Interface edits to an antibody Fv modelled against a NIPSNAP domain-containing protein

The target is a NIPSNAP domain-containing protein from Actinomycetes.

Target sequence: MIAELRFYTITPGHTQALLDQFTNTSLPLFAKHGIAAGGPWLRRLTKGEQLVYLLEFADEDDRQRRWTAFREDPEWREVVASGAGQVPHVAGSEIVELIR

Starting antibody Fv: VH: EVQLQQSGPELVQPGASVKISCKTSGYTSKNYYMHWVKQSHGKSLEWIGGIYSGNDETSYKQSFKDKATLTVDKSSSTAYMELNSLTSEDSAVYYCATGIGLYWGQGTLVTVSA VL: DILLTQSPAILSVSPGERVSFSCRASQSVSEYLHWFQQRINGSPRLLIEYIDNLVSGIPSRFSGSGSGTDFTLTINSVESEDIADYYCQQFVSGKATFGSGTKLEIK

All structures and binding outcomes reported here are computed predictions, and none comes from an assay.

Step 1 combines H:Y33F, H:Y52L and L:Y32V (H: and L: mark the binder's heavy and light chains, target residues have no prefix, and each chain is numbered sequentially). H:Y33 lies against G83, V87 and P88 and shares a backbone hydrogen bond with S82. H:Y52 contacts A84 and P88, and L:Y32 covers V90, G92 and S93. Against the starting design, which is the incumbent, predicted binding is far weaker. No reliable binding mode emerges, and the edits are dropped. Losing aromatic surface may be the cause, but no single edit can be blamed.

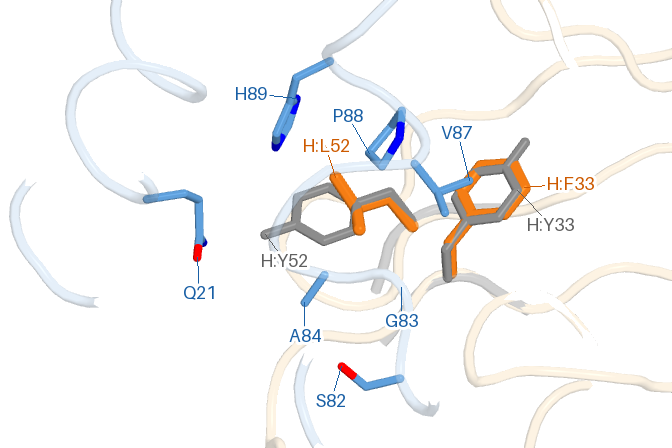
H:Y33F and H:Y52L overlaid on the earlier pose near S82, G83, A84, V87 and P88, with old side chains gray, new ones orange and target residues blue. Throughout, dashed lines are the polar contacts of just the one model drawn; the discussion ignores those that don't recur across predictions.

Step 2 makes H:L102V in CDR-H3, where the leucine rests on A81 of a target helix. Predicted binding rises, and the variant becomes the incumbent. The valine reaches both V80 and A81, while H:I100 loses its contact with V80. The shorter, branched side chain probably sits more snugly against this small hydrophobic patch.

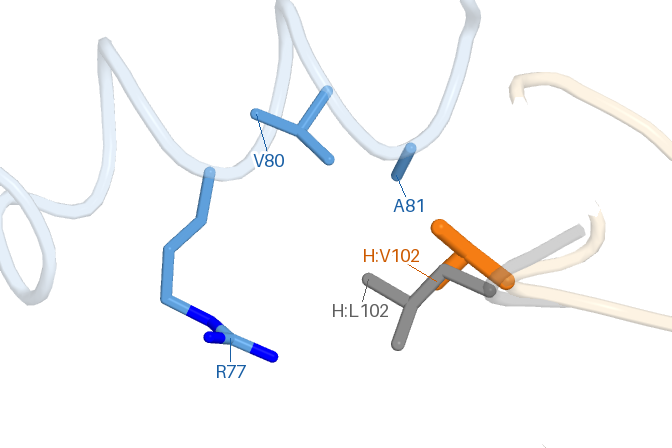
H:L102V beside target residues R77, V80 and A81.

Step 3 introduces L:Y32F in CDR-L1 with L:V92M and L:S93G in CDR-L3. L:Y32 lies over V90, G92 and S93, and L:V92 touches A91. L:S93 also touches A91 and hydrogen-bonds to T11 and, backbone to backbone, to V90. The edits are predicted to make the binder more potent, and all are carried forward. L:F32 and L:M92 keep their predecessors' partners, while L:G93 retains only the bond to V90. The tyrosine hydroxyl and the bond to T11 thus appear dispensable in this combination. The contacts do not explain the gain, which belongs to the edits jointly.

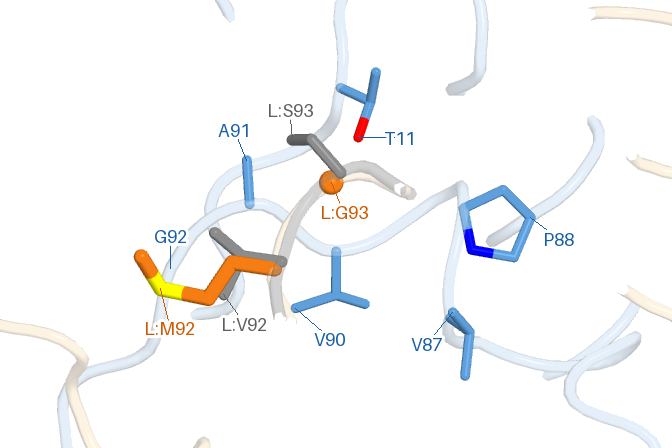
L:S93G and L:V92M near target residues T11, V90, A91 and G92.

Step 4 makes L:F91L in CDR-L3, replacing a ring that presses against V87. The computed affinity improves, and this variant is the new incumbent. The leucine stays on V87, and elsewhere H:T28 gains a hydrogen bond to E78. A smaller, more flexible hydrophobic side chain may accommodate the valine better and let the Fv settle against the target.

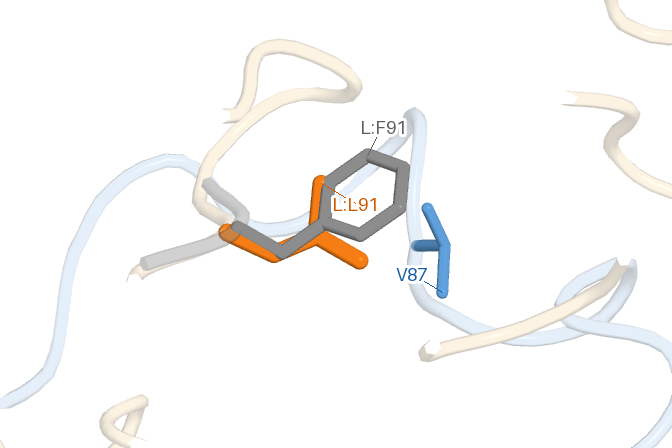
L:F91L next to target residue V87.

Step 5 tests H:Y32F in CDR-H1, where the tyrosine leans on S82. In predicted binding, the variant and the incumbent are roughly equivalent, so the tyrosine stays. The phenylalanine only grazes S82 and A84, which suggests that neither the hydroxyl nor close packing here contributes much.

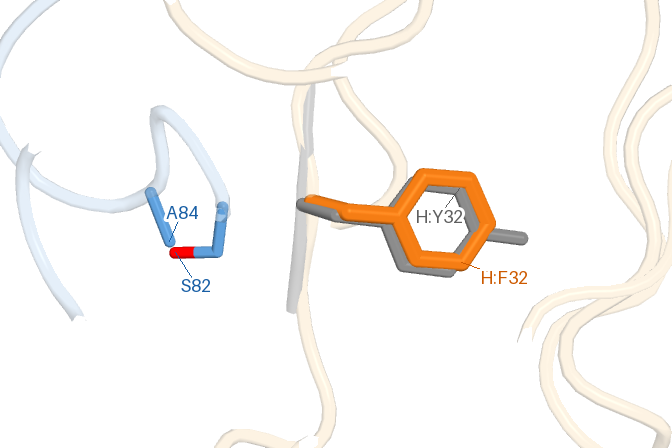
H:Y32F with target residues S82 and A84.

Step 6 makes H:G99L in CDR-H3, where the glycine backbone hydrogen-bonds to the backbones of A81 and S82. Modelled binding drops sharply, and the glycine is retained. The variant cannot be placed on the target with confidence. Such bonds require the main chains to approach closely, which probably leaves no room for a bulky side chain.

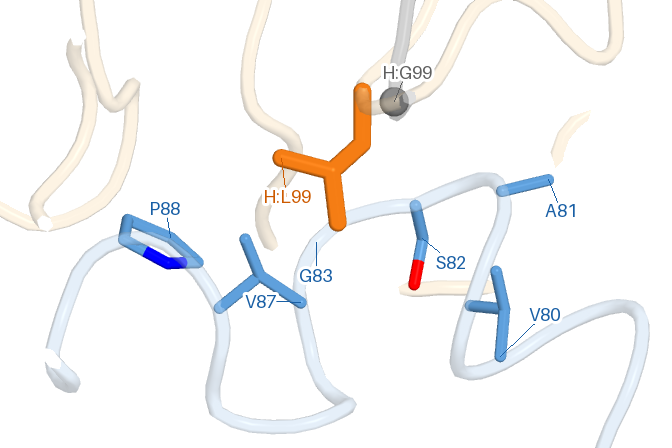
H:G99L among target residues V80, A81, S82, G83 and V87.

Step 7 combines H:Y32W, H:Y103L and L:E31T. In the incumbent, H:Y32 contacts S82, H:Y103 contacts A81, and L:E31 hydrogen-bonds to S93. The edits are expected to leave the binder far less potent and are discarded. The complex has no dependable geometry from which to read new contacts. Crowding by tryptophan, poorer coverage of A81 and threonine's shorter reach are all possible causes.

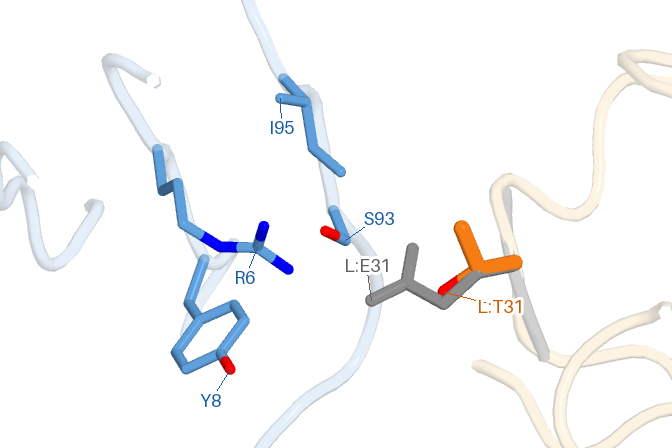
L:E31T overlaid on the earlier pose, near target residues R6, Y8, S93 and I95.

Step 8 brings together H:Y32N, H:I100L and L:L91P, at positions that in the incumbent touch S82, V80 and V87, respectively. Predicted affinity declines steeply, and the incumbent stands. H:N32 and H:L100 keep those partners and L:S30 gains a hydrogen bond to S93, but L:P91 hardly reaches V87. Proline may both weaken that packing and distort CDR-L3, although the other edits could share the responsibility.

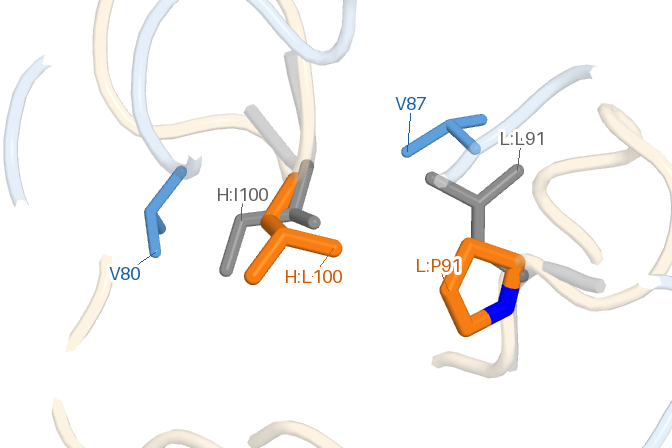
H:I100L and L:L91P with target residues V80 and V87.

Step 9 makes H:I100K alone, at the CDR-H3 position that sits against V80. Compared with the incumbent, the variant is a much weaker binder in the prediction and is set aside. The lysine merely brushes V80 and V87, and neighbouring H:G99 loses its backbone bond to A81. A charged group is likely a poor match for these valines, and the disturbance seems to spread along the loop.

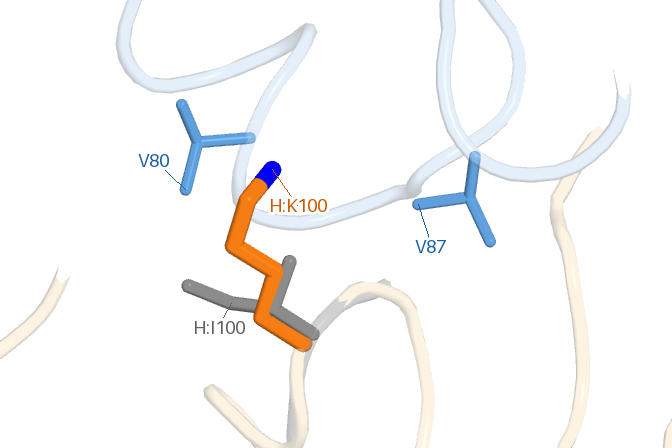
H:I100K near target residues V80 and V87.

Step 10 combines H:S29A, H:I100L and L:F32I. H:S29 touches E78 and bonds to it through the backbone, H:I100 contacts V80, and L:F32 spans V90, G92 and S93. Computed binding falls heavily, and none of the edits is kept. H:A29 preserves the E78 contacts, and H:L100 reaches V80 and V87. L:I32, however, leaves its former partners and only skims Q86. Also lost are H:Y33 against P88, L:M92 against A91 and the bond from L:S30 to the S93 backbone. Removal of the ring is the likeliest cause, though this step does not isolate it.

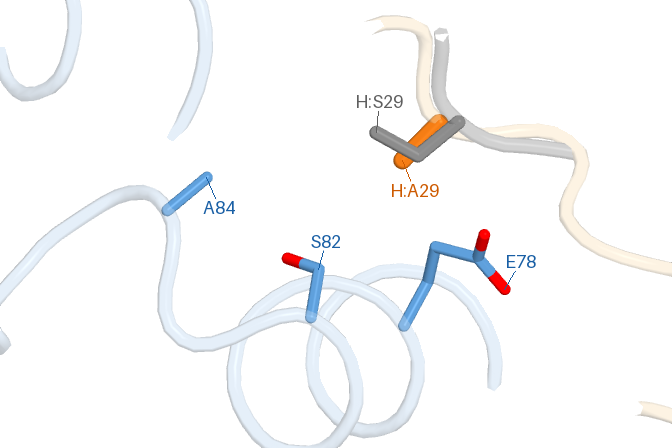
H:S29A beside target residues E78, S82 and A84.

Step 11 introduces H:G99F, L:S30Q and L:M92F. H:G99 pairs with the backbones of A81 and S82, L:S30 touches S93 and bonds to its backbone, and L:M92 rests on A91. The modelled binder becomes far less potent, so the incumbent is unchanged. No convincing docked arrangement is found. In light of step 6, bulk in place of H:G99 may be explanation enough, and the effect of the light-chain edits is unknown.

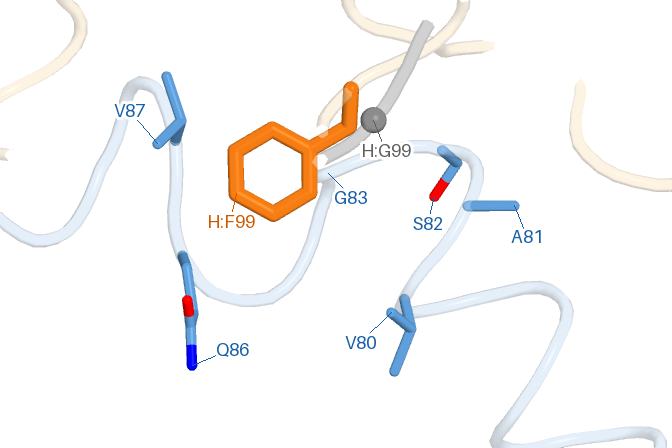
H:G99F among target residues V80, A81, S82, G83, Q86 and V87.

Step 12 tests H:S29V in CDR-H1, where the serine lies against E78 and makes a backbone hydrogen bond to it. Predicted affinity holds about steady, and the serine remains. The valine still contacts E78 but lacks the bond. Either that bond is worth little or the larger side chain compensates for it.

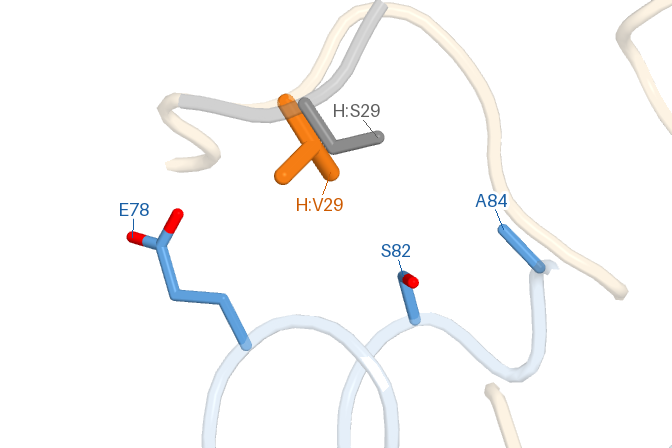
H:S29V with target residues E78, S82 and A84.

Step 13 combines L:S30H, L:L91Y and L:G94D. L:S30 contacts S93 and bonds to its backbone, L:L91 lies against V87, and L:G94 shares a backbone hydrogen bond with V87. Relative to the incumbent, computed binding is far weaker, and the edits are rejected. None of the new residues holds a stable contact with the target. The heavy chain also loses the H:T28 bond to E78 and the packing of H:Y52 on P88 and H:I100 on V80. Larger side chains at these close approaches may displace the whole Fv.

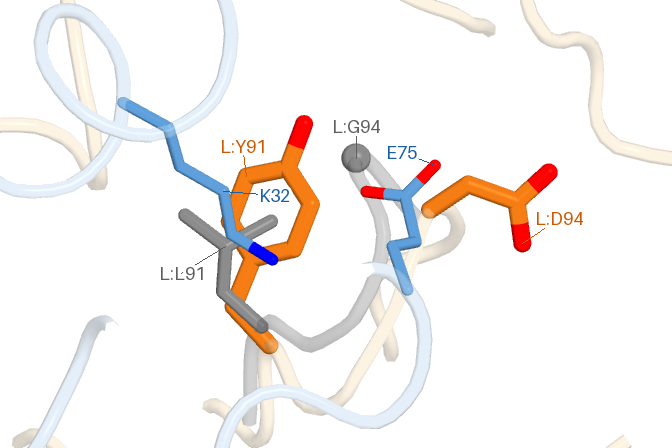
L:G94D and L:L91Y, with the old binder overlaid on the new pose, and target residues K32 and E75.

Step 14 makes L:F32N alone, replacing the ring that covers V90, G92 and S93. Predicted binding drops markedly, and the phenylalanine is kept. The asparagine hydrogen-bonds to S93 but gives up the packing. Because G92 has no side chain, the target strand probably offers a flat surface that suits a ring better than a small polar group. This reading also fits the packing by tyrosine and the poor results of the combinations containing valine or isoleucine here.

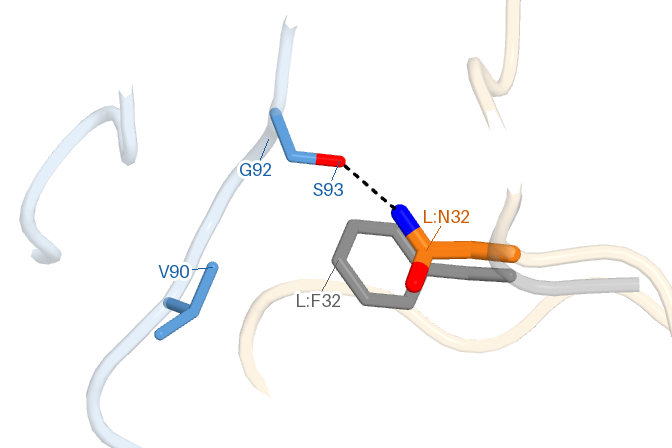
L:F32N beside target residues V90, G92 and S93.

Step 15 introduces H:Y33A, H:Y103W and L:E49K. H:Y33 covers G83, V87 and P88 and bonds to the S82 backbone, H:Y103 touches A81, and the framework residue L:E49 forms a salt bridge with R77. The edits render the binder much less potent in the prediction and are not retained. Its placement on the target is uncertain. Alanine removes a broad packing surface, tryptophan adds bulk, and lysine would face a like charge, so any of them could contribute.

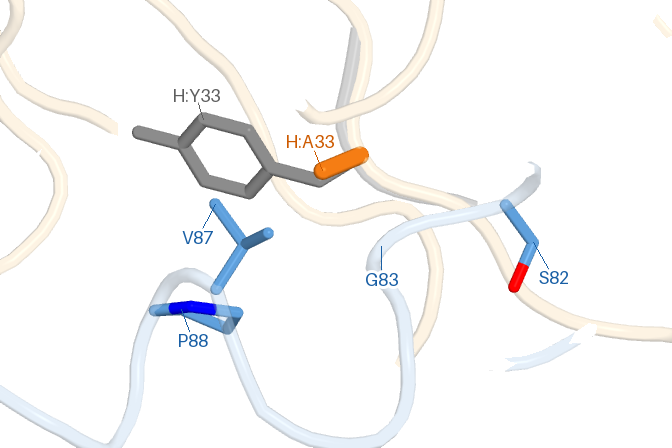
H:Y33A overlaid on the earlier pose, near target residues S82, G83, V87 and P88.

Step 16 makes H:T28R in CDR-H1, where the threonine hydrogen-bonds to E78. Modelled affinity is essentially unchanged, and the threonine stays. The arginine bonds to E78 through its backbone and forms no salt bridge despite the opposite charges. The identity of this side chain may therefore matter little.

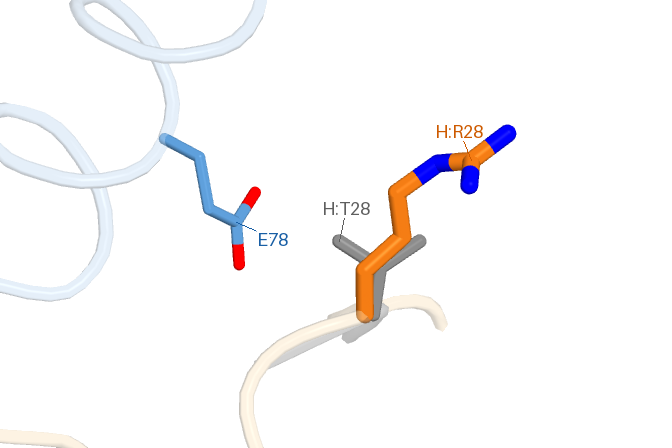
H:T28R next to target residue E78.

Step 17 combines H:Y52I, H:G99F and L:Y50V. H:Y52 lies on A84 and P88, H:G99 bonds to the backbones of A81 and S82, and L:Y50 in CDR-L2 contacts V80. Against the incumbent, predicted binding is far weaker, and the edits are dropped. No well-defined complex results, as with the other replacements of H:G99. Crowding there is a plausible cause, possibly compounded by the loss of the tyrosine rings.

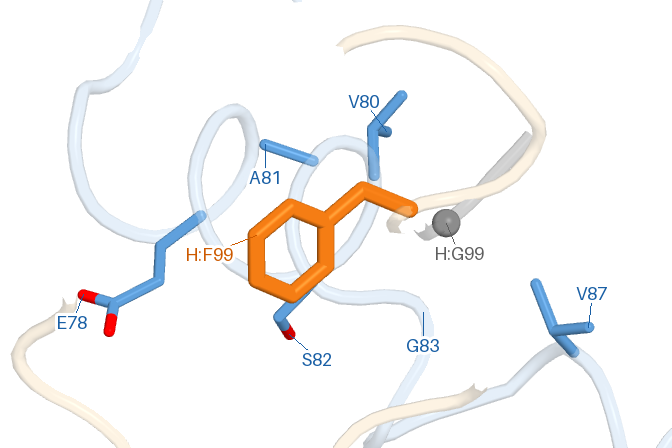
H:G99F overlaid on the earlier pose, near target residues V80, A81, S82, G83 and V87.

The best design overall is the incumbent established in step 4, which carries H:L102V, L:Y32F, L:F91L, L:V92M and L:S93G. It is predicted to bind far better than the starting design, and its interface is modelled with confidence.

Final antibody Fv: VH: EVQLQQSGPELVQPGASVKISCKTSGYTSKNYYMHWVKQSHGKSLEWIGGIYSGNDETSYKQSFKDKATLTVDKSSSTAYMELNSLTSEDSAVYYCATGIGVYWGQGTLVTVSA VL: DILLTQSPAILSVSPGERVSFSCRASQSVSEFLHWFQQRINGSPRLLIEYIDNLVSGIPSRFSGSGSGTDFTLTINSVESEDIADYYCQQLMGGKATFGSGTKLEIK

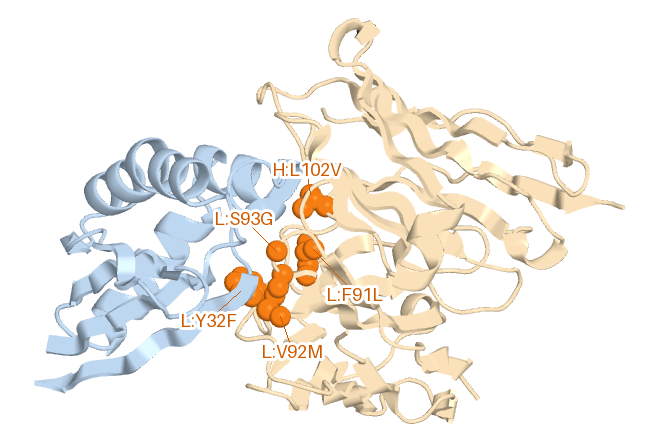
The whole final complex, with the target pale blue, the binder pale orange and the side chains that differ from the start as orange spheres.

The predictions favor a binder that brings its backbone close to the target between V80 and S93 and fits hydrophobic side chains around that stretch. Single edits give the clearest guidance. They favor glycine at H:99 against A81 and S82, a hydrophobic residue such as isoleucine at H:100 against V80, valine over leucine at H:102, and leucine over phenylalanine at L:91 against V87. They also favor an aromatic ring at L:32 across V90, G92 and S93.

Support for other positions comes only from combined edits and is less certain. The predictions favor L:M92 and L:G93 together with L:F32. They are also consistent with keeping the rings of H:Y33 and H:Y52 around P88, H:Y103 on A81, small residues at L:30 and L:94, and the acidic L:E49 opposite R77. Positions H:28, H:29 and H:32 each tolerate the single edit tried there, without benefit. The changes to avoid, on these predictions, are bulk where the backbones meet, a positive charge at H:100 beside V80 and V87, and the exchange of aromatic packing at L:32 for a hydrogen bond.